A binding site spread across β-strands poses a mixed chemical problem. On this target, a hydrolase from Bacteroidota, greasy side chains lie beside lysines, arginines and polar amides. An antibody has to cover the hydrophobic patches while leaving partners, or water, for the charged and hydrogen-bonding groups among them.

The target sequence is: MILIGPKIDLTFTRSLFLSTLIQYNNQINNINMNVRFQWRFAPASDLFIVYTDNYYADLLRSKGSALVLKATYWLNL

The starting antibody Fv is: VH: QVQLVESGGGLVQPGGSLRLSCAASGLTISLDDMNWVRQAPGKGLEWVSVIWVGGPLFYADSVKGRFTISRHNSKNTLYLEMNSLRPEDTAVYYCARTPLLSPTVMDVWGQGTTVTVSS VL: DIQLTQSPSSLSASVGDRVTITCQASQDIGDKLNWYQQKPGKAPKLLIYDATTLQTGVPSRFSASGSGTDFTFTISSLQPEDIATYYCQHINFFGNIPATFGGGTKVEIK

Backbone model:
């Protein structure tokens, strides 16, 4: 099994992060691109975004992509 | 109710293989990062592996090349395939969720399944 | 790779005592440190995340502080049900090894 994934992580503040990963897996003929973004914009309140795309490694043809966005806002009245 | 239930543990000889399962209910396994964590008898917790939302895989150096993490989305089940087992792999194995909204924690744990590797 | 050194490895205290546990990271991890309680024969339970934030439903006698490399976990008034082993943990959404645990601190009643 060959599993290789260069990753770039950026920390802009203690509450704001970005990560980009490209991971190759030879057993399933796959390249994954995964982008993760997190922002804690208020106490107990976050925005989280994941973009992911998977490719056949030999053809660089997309298998499928997804965008997951989750947010929470804590309201204390 | 969110629940994780591990199964598939047992006694196996050194060099043997075993497949652990973690069945989830009350959460969708493909929308969170899913971990395996082990605890040797009388010892502390050791992270083993994670599968990220979207498919990226990570392993502890002690298991890389021998263990394979995977999931089956329609069965809502996480797996750990363990090959070339060694006595030092003897542990209770837990599955644990890292939720996408709180990606710095493991907030839901299963009860564990015991793997014993001995001759 | 990040190492977490937890102190002490065990302690004994009386009911009502203040208990303090420390965790030291081998490099600056900001506030990305969690605390777990594990009672004998049970799975770990999350108590505190992001260095200082109590998980929902956790009694207020539990607290924690710190950032960077030095972290402290406190039980203000030890109760009999607090007999457990406590672990610090770093999980970094962006790191090379996503999760690392400290060695644990066993807390017992005198």
């Amino acid at each position: 099994m060959i599993l290789i994934g260069p990753k770039i992580d950026l920390t802009f503040t203690r509450s704001l992060f970005l990560s980009t990963l490209i991971q190759y897996n030879n057993q399933i003929n796959n390249i994954n691109m995964n982008v993760r973004f997190q922002w804690r914009f208020a106490p107990a309140s976050d925005l989280f975004i994941v973009y992911t795309d998977n490719y056949y490694a030999d053809l660089l043809r997309s298998k499928g992509s997804a965008l997951v966005l989750k947010a929470t806002y804590w309201l204390n009245l | 109710q969110v629940q994780l239930v591990e199964s598939g543990g047992g006694l196996v000889q050194p060099g043997g293989s075993l497949r652990l399962s973690c069945a989830a209910s009350g959460l969708t396994i493909s929308l969170d990062d899913m971990n395996w964590v082990r605890q040797a008898p009388g010892k502390g917790l050791e992270w083993v592996s994670v599968i990220w939302v979207g498919g990226p895989l990570f392993y502890a150096d002690s298991v890389k090349g021998r263990f394979t993490i995977s999931r089956h989305n329609s069965k809502n089940t996480l797996y750990l395939e363990m090959n070339s087992l060694r006595p030092e792999d003897t542990a209770v194995y837990y599955c644990a969720r890292t939720p996408l909204l709180s990606p710095t924690v493991m907030d839901v744990w299963g009860q564990g399944t015991t793997v014993t590797v001995s001759s | 790779d990040i190492q977490l050194t937890q102190s002490p490895s065990s302690l004994s205290a009386s009911v009502g005592d203040r208990v303090t546990i420390t965790c030291q990271a081998s490099q600056d991890i900001g506030d990305k440190l969690n605390w777990y309680q594990q009672k004998p024969g049970k799975a770990p339970k999350l108590l505190i995340y992001d260095a200082t934030t109590l998980q929902t439903g956790v009694p207020s006698r539990f607290s924690a502080s710190g950032s960077g490399t030095d972290f402290t976990f406190t039980i203000s008034s030890l109760q009999p049900e607090d007999i457990a082993t406590y672990y610090c943990q770093h999980i970094n959404f962006f790191g090379n090894i996503p999760a690392t645990f400290g060695g644990g601190t066993k807390v017992e009643i005198k």

All structures and binding outcomes described here come from computation, not measurement. Residues are numbered sequentially along each chain, not by an antibody scheme. Antibody residues carry the label VH or VL, and unlabelled residues belong to the target.

At the outset, CDR-H1 forms salt bridges from VH Asp32 to Lys70 and from VH Asp33 to Arg36. CDR-H2 lies over Leu21, Asn32 and Asn34, CDR-H3 covers Phe48, Val50 and Lys70, and CDR-L3 reaches from Lys7 to Phe48. Each mutant is compared with the working design, the best one so far, beginning with this Fv.

The first mutant combines VL K32I and VL F94D, and predicted binding is weaker. VL position 32 has no steady target contact with either side chain. VL Phe94, however, packs against Asp9, Phe17, Leu18 and Ser19. Aspartate keeps the backbone hydrogen bond to Lys7 but gives up that packing and puts a negative charge near Asp9. This is the likelier cause, although the swaps are not tested separately. Both are dropped.

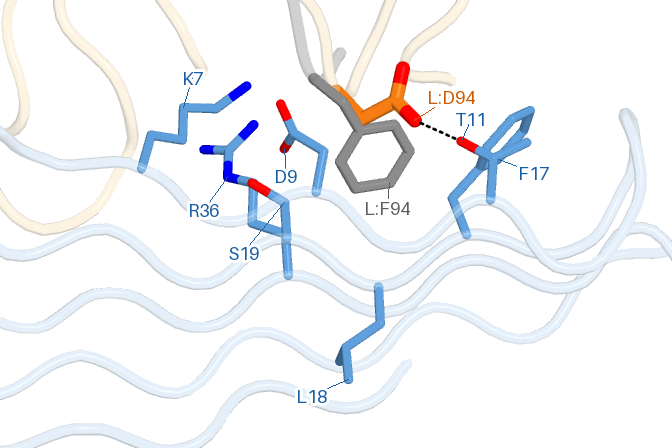
VL F94D is shown near Lys7, Asp9, Phe17 and Ser19, with the old side chain gray, the new one orange and target residues blue. Here and below, any dashes link polar atoms that lie close in one sampled model; the description keeps to bonds found in a majority of the models.

With VL F93E, predicted affinity increases. The phenylalanine packs on Arg36 and Phe48, whereas glutamate lies against Phe17 and makes a backbone hydrogen bond with Gln38. Next door, VL Phe94 loses touch with Leu18. The new hydrogen bond may help, but no salt bridge appears, so there is little reason to credit the charge itself. This mutant becomes the working design.

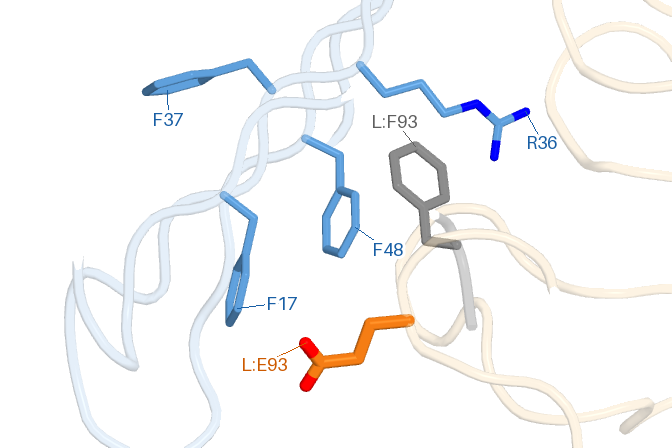
VL F93E is shown with Phe17, Arg36 and Phe48.

VH D33K is predicted to impair binding severely. The aspartate pairs with Arg36, and lysine would replace that attraction with repulsion between positive charges. The mutant cannot be placed reliably on the target, so this explanation is inferred from the original salt bridge. VH Asp33 stays.

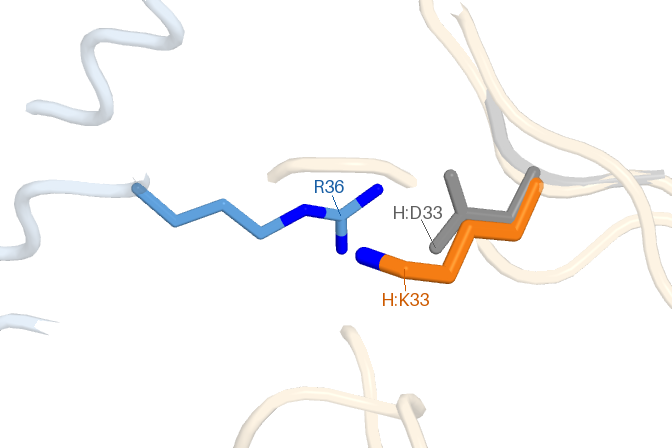
VH D33K is laid onto the earlier design's pose beside Arg36.

After VH Y59M, predicted binding is about the same. The tyrosine rests on Met1 and Leu3, at the target's N-terminus. Methionine makes no steady contact, but VH Leu57 now reaches Leu3. Either the neighbour compensates or this peripheral packing contributes little. The working design keeps its tyrosine.

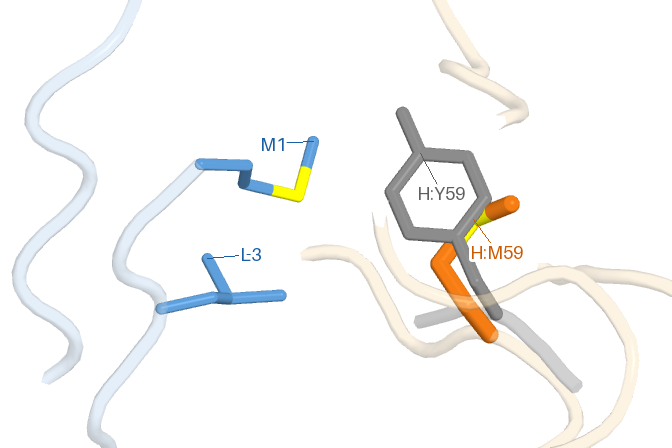
VH Y59M is shown with Met1 and Leu3.

Pairing VH V53I with VH P103S makes predicted binding stronger. Isoleucine retains valine's backbone hydrogen bond to Asn34 and its packing on Val68, and the extra carbon reaches Val50, which VH Leu100 no longer touches. VH Ser103 gives up proline's packing on Phe48 and only grazes Arg40, while VH Pro99 gains a backbone hydrogen bond to Lys70. A snugger fit against the target's valines is a plausible reason, though neither swap can take the credit alone. Both are carried forward.

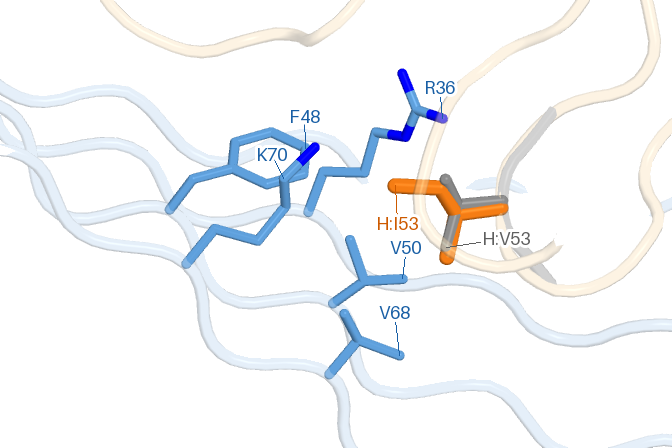
VH V53I is shown among Phe48, Val50, Val68 and Lys70.

VH L57V together with VL E93D leaves predicted affinity essentially unchanged. Valine preserves the backbone hydrogen bond to Gln23 and packs on Leu3. The shorter aspartate loses glutamate's contact with Phe17, while VL Phe94 gains Ser19 and loses Leu10. Small gains and losses may cancel, or none may matter much. Neither swap is adopted.

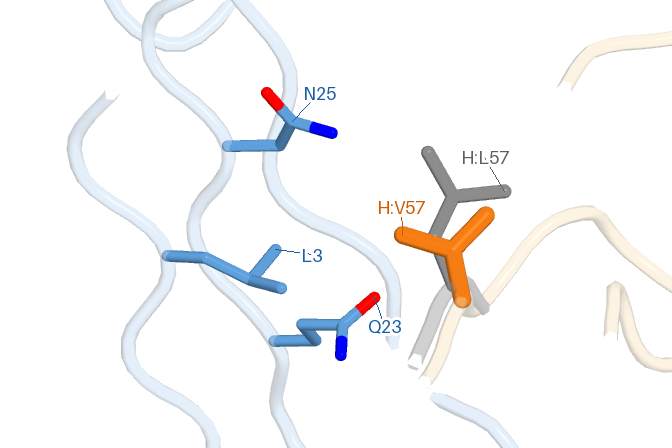
VH L57V is shown with Leu3, Gln23 and Asn25.

Predicted affinity decreases sharply with VH I53P. The backbone hydrogen bond to Asn34 survives, but proline no longer packs on Val50 and Val68. VH Leu31 and VH Pro99 also lose their backbone hydrogen bonds to Lys70. The isoleucine therefore seems both to cover a hydrophobic patch and to help seat the neighbouring loops, which proline's short, rigid ring may be unable to do. Isoleucine is retained.

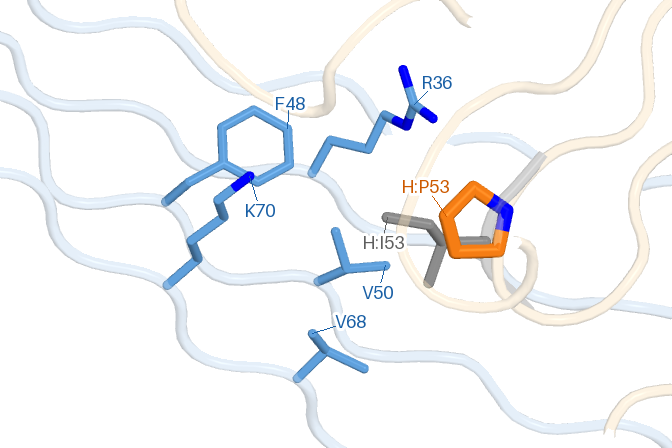
VH I53P is shown with Val50, Val68 and Lys70.

For VH G54V, predicted binding is far weaker. In the working design, this glycine makes backbone hydrogen bonds with Asn32, Thr52 and Asn54. Having no side chain, glycine can approach a surface closely and adopt backbone angles that are costly for other residues. A branched valine probably interferes with one or both, though the mutant yields no dependable model in which to check. The swap is discarded.

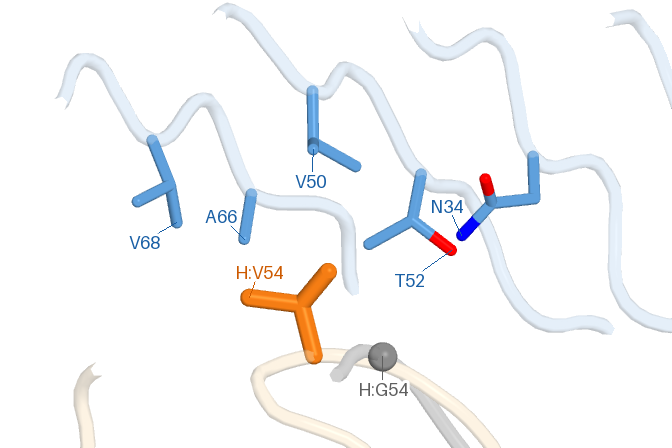
VH G54V is shown near Asn34, Val50, Thr52 and Val68.

The mutant carrying VH L57Y has much lower predicted affinity. Locally little seems amiss, since tyrosine keeps the backbone hydrogen bond to Gln23 and adds packing on Leu3. Farther away, VH Ile53 lifts off Val50 and Val68, and VH Pro99 loses its bond to Lys70. Valine reaches Leu3 without these losses, which suggests that the bulky ring shifts CDR-H2 and sacrifices central contacts for a peripheral one. VH Leu57 remains.

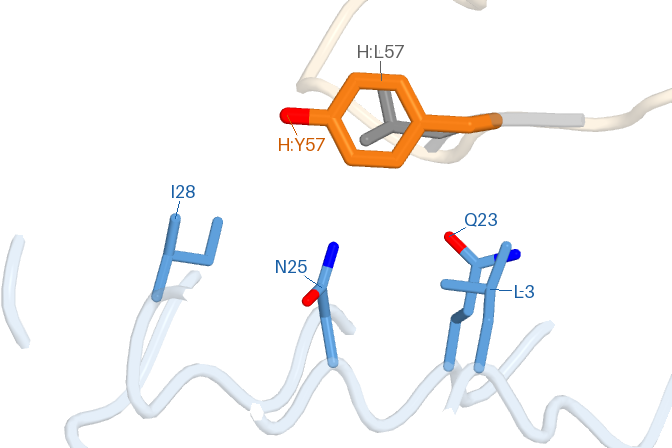
VH L57Y is shown with Leu3, Gln23, Asn25 and Ile28.

Combining VH F58P and VH Y59D is predicted to impair binding heavily. VH Phe58 normally packs on Leu21, and VH Tyr59 on Met1 and Leu3, but no convincing arrangement emerges for the mutant. The tyrosine's contacts are expendable in the methionine mutant, so suspicion falls on proline, which removes an aromatic ring and a backbone NH. The added negative charge could also contribute. Both swaps are set aside.

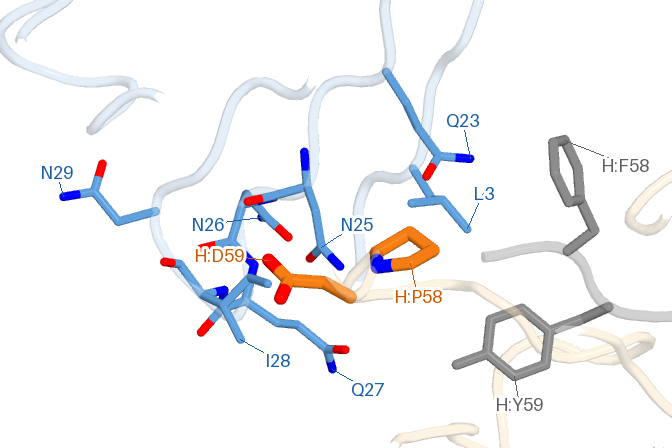
VH F58P and VH Y59D are laid onto the earlier design's pose near Leu3, Gln23 and Asn25.

VH P99S with VL E93I is predicted to improve binding. Serine loses proline's backbone hydrogen bond to Lys70 and has no steady target contact. Isoleucine trades glutamate's contact with Phe17 for packing on Phe48 and a backbone hydrogen bond to Lys7. VL Phe94 also resettles, leaving Asp9 and Leu10 for Leu18, Ser19 and Arg36. Since the original phenylalanine also touches Phe48, any benefit from isoleucine may lie in how the whole CDR-L3 loop sits, and serine's share is unknown. The pair enters the working design.

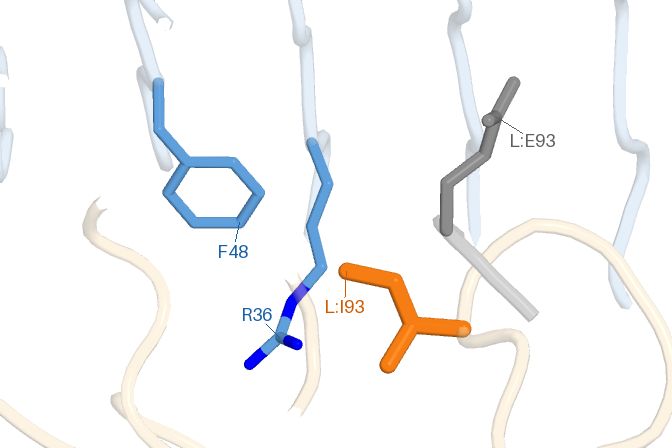
VL E93I is shown with Arg36 and Phe48, with the old binder laid onto the new pose.

With VH L101E, predicted affinity decreases. The leucine packs on Lys70 and Thr72. Glutamate still lies against Lys70, adds a salt bridge to it and forms backbone hydrogen bonds with Thr72, on which VH Ser102 now packs. Meanwhile, VL Ile93, VL Gly95 and VL Ile97 lose their hold on Lys7, and only VL Phe94 picks it up. That loss, or the cost of stripping water from a carboxylate, may outweigh the new bonds. The leucine is kept.

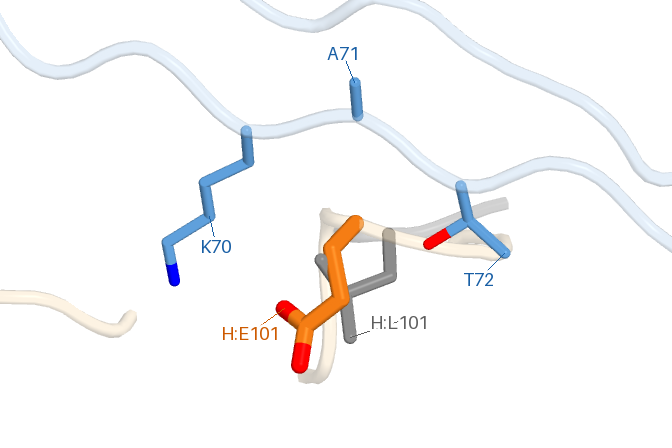
VH L101E is shown with Lys70, Ala71 and Thr72.

Predicted binding is much weaker when VH D33S accompanies VL F94Y. Serine cannot form the salt bridge to Arg36. Tyrosine adds a hydroxyl to a ring already surrounded by Phe17, Leu18, Ser19, Arg36 and Gln38. The modelling does not settle on a complex, and either swap could be responsible, although losing the salt bridge would fit the result for VH D33K. Neither is taken forward.

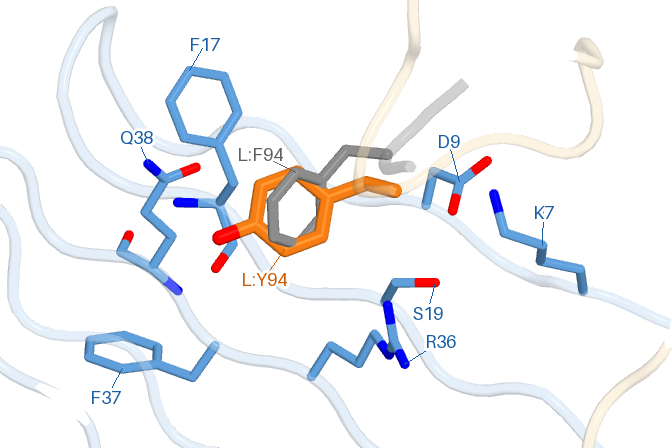
VL F94Y is laid onto the earlier design's pose among Phe17, Ser19, Arg36 and Gln38.

The swaps VL Y49N and VL T53K together lower predicted affinity. VL Tyr49, a framework residue, packs on Ala44 in a target loop, and asparagine loses that contact. VL Thr53 only brushes Ala44, whereas lysine brings a positive charge close to Arg40. CDR-L3 again gives up much of its contact with Lys7. Lost packing and repulsion are both reasonable explanations, and the working design is unchanged.

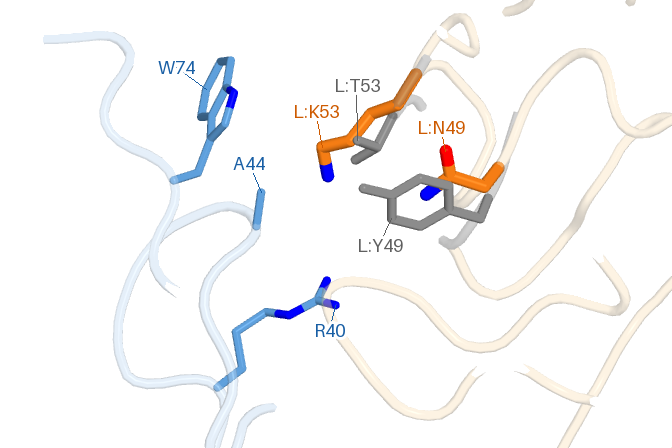
VL T53K and VL Y49N are shown with Arg40, Ala44 and Trp74.

When VH W52E is joined by VH P56Y, predicted affinity falls steeply. The tryptophan covers Leu21, Asn34 and Arg36, while the proline fits against Leu21, Asn32 and Asn34. No trustworthy structure is obtained for the mutant. Glutamate presumably cannot replace the broad indole surface, even with an arginine nearby, and tyrosine may crowd the space that proline fills. Both original residues stay.

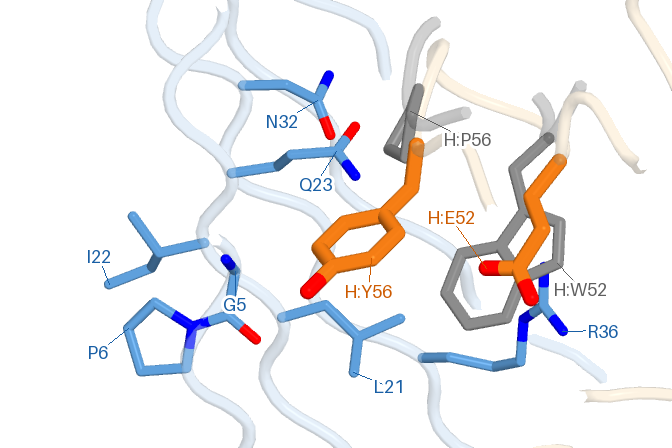
VH P56Y and VH W52E are shown with Leu21, Gln23, Asn32 and Arg36.

VH I53N plus VH L101S gives far weaker predicted binding. Like proline before it, asparagine keeps the backbone hydrogen bond to Asn34 but loses Val50 and Val68. Serine still touches Thr72 but no longer packs on Lys70, and VL Ile93 and VL Ile97 release Lys7. Both swaps replace hydrophobic bulk with a polar group, which probably explains the decline without showing how it divides between them. The mutant is not retained.

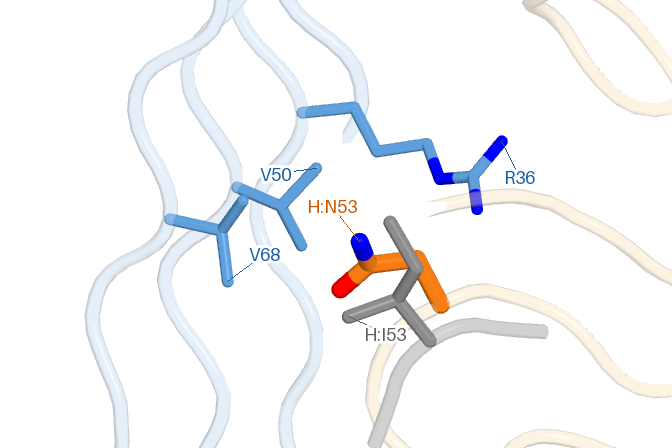
VH I53N is shown with Arg36, Val50 and Val68.

The best design overall carries VH V53I, VH P99S, VH P103S and VL F93I, the last reached by way of glutamate. Its predicted binding is far stronger than that of the starting Fv, and its interface is modelled with confidence.

Its sequence is: VH: QVQLVESGGGLVQPGGSLRLSCAASGLTISLDDMNWVRQAPGKGLEWVSVIWIGGPLFYADSVKGRFTISRHNSKNTLYLEMNSLRPEDTAVYYCARTSLLSSTVMDVWGQGTTVTVSS VL: DIQLTQSPSSLSASVGDRVTITCQASQDIGDKLNWYQQKPGKAPKLLIYDATTLQTGVPSRFSASGSGTDFTFTISSLQPEDIATYYCQHINIFGNIPATFGGGTKVEIK

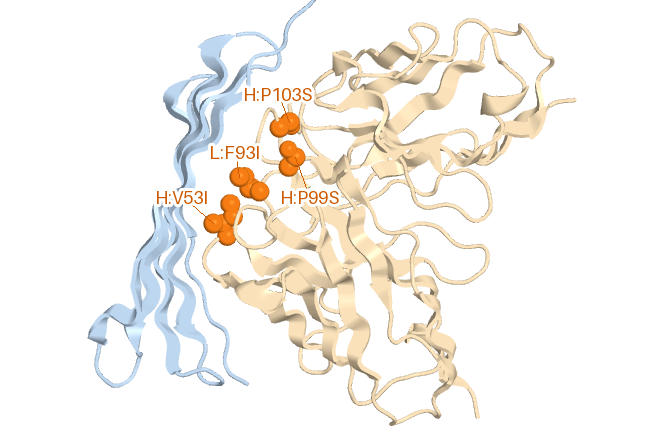
The final complex is shown with the target pale blue, the binder pale orange and the side chains that differ from the start as orange spheres.

Against this target, the predictions favor a closely fitted CDR-H2. That means isoleucine at VH 53 over Val50 and Val68, glycine at VH 54, and a modest aliphatic side chain at VH 57. They also support keeping VH Trp52, VH Pro56 and VH Phe58 around Leu21, though these are changed only in paired swaps. Elsewhere, the preferred model uses hydrophobic side chains: VH Leu100 and VL Ile93 on Phe48, VH Leu101 along Lys70, VL Phe94 beside Phe17, and VL Tyr49 on Ala44.

Acidic residues meet the target's positive charges, with VH Asp33 at Arg36, VH Asp32 at Lys70, and VL Asp31 and VL Asp50 at Arg40. The predictions argue against positive charge facing those arginines, negative charge beside Asp9, added bulk at VH 54 or VH 57, and proline or a polar side chain at VH 53. They also discourage trading established packing for a new salt bridge or an edge contact, especially when the hold on Val50, Val68 or Lys7 loosens as a result.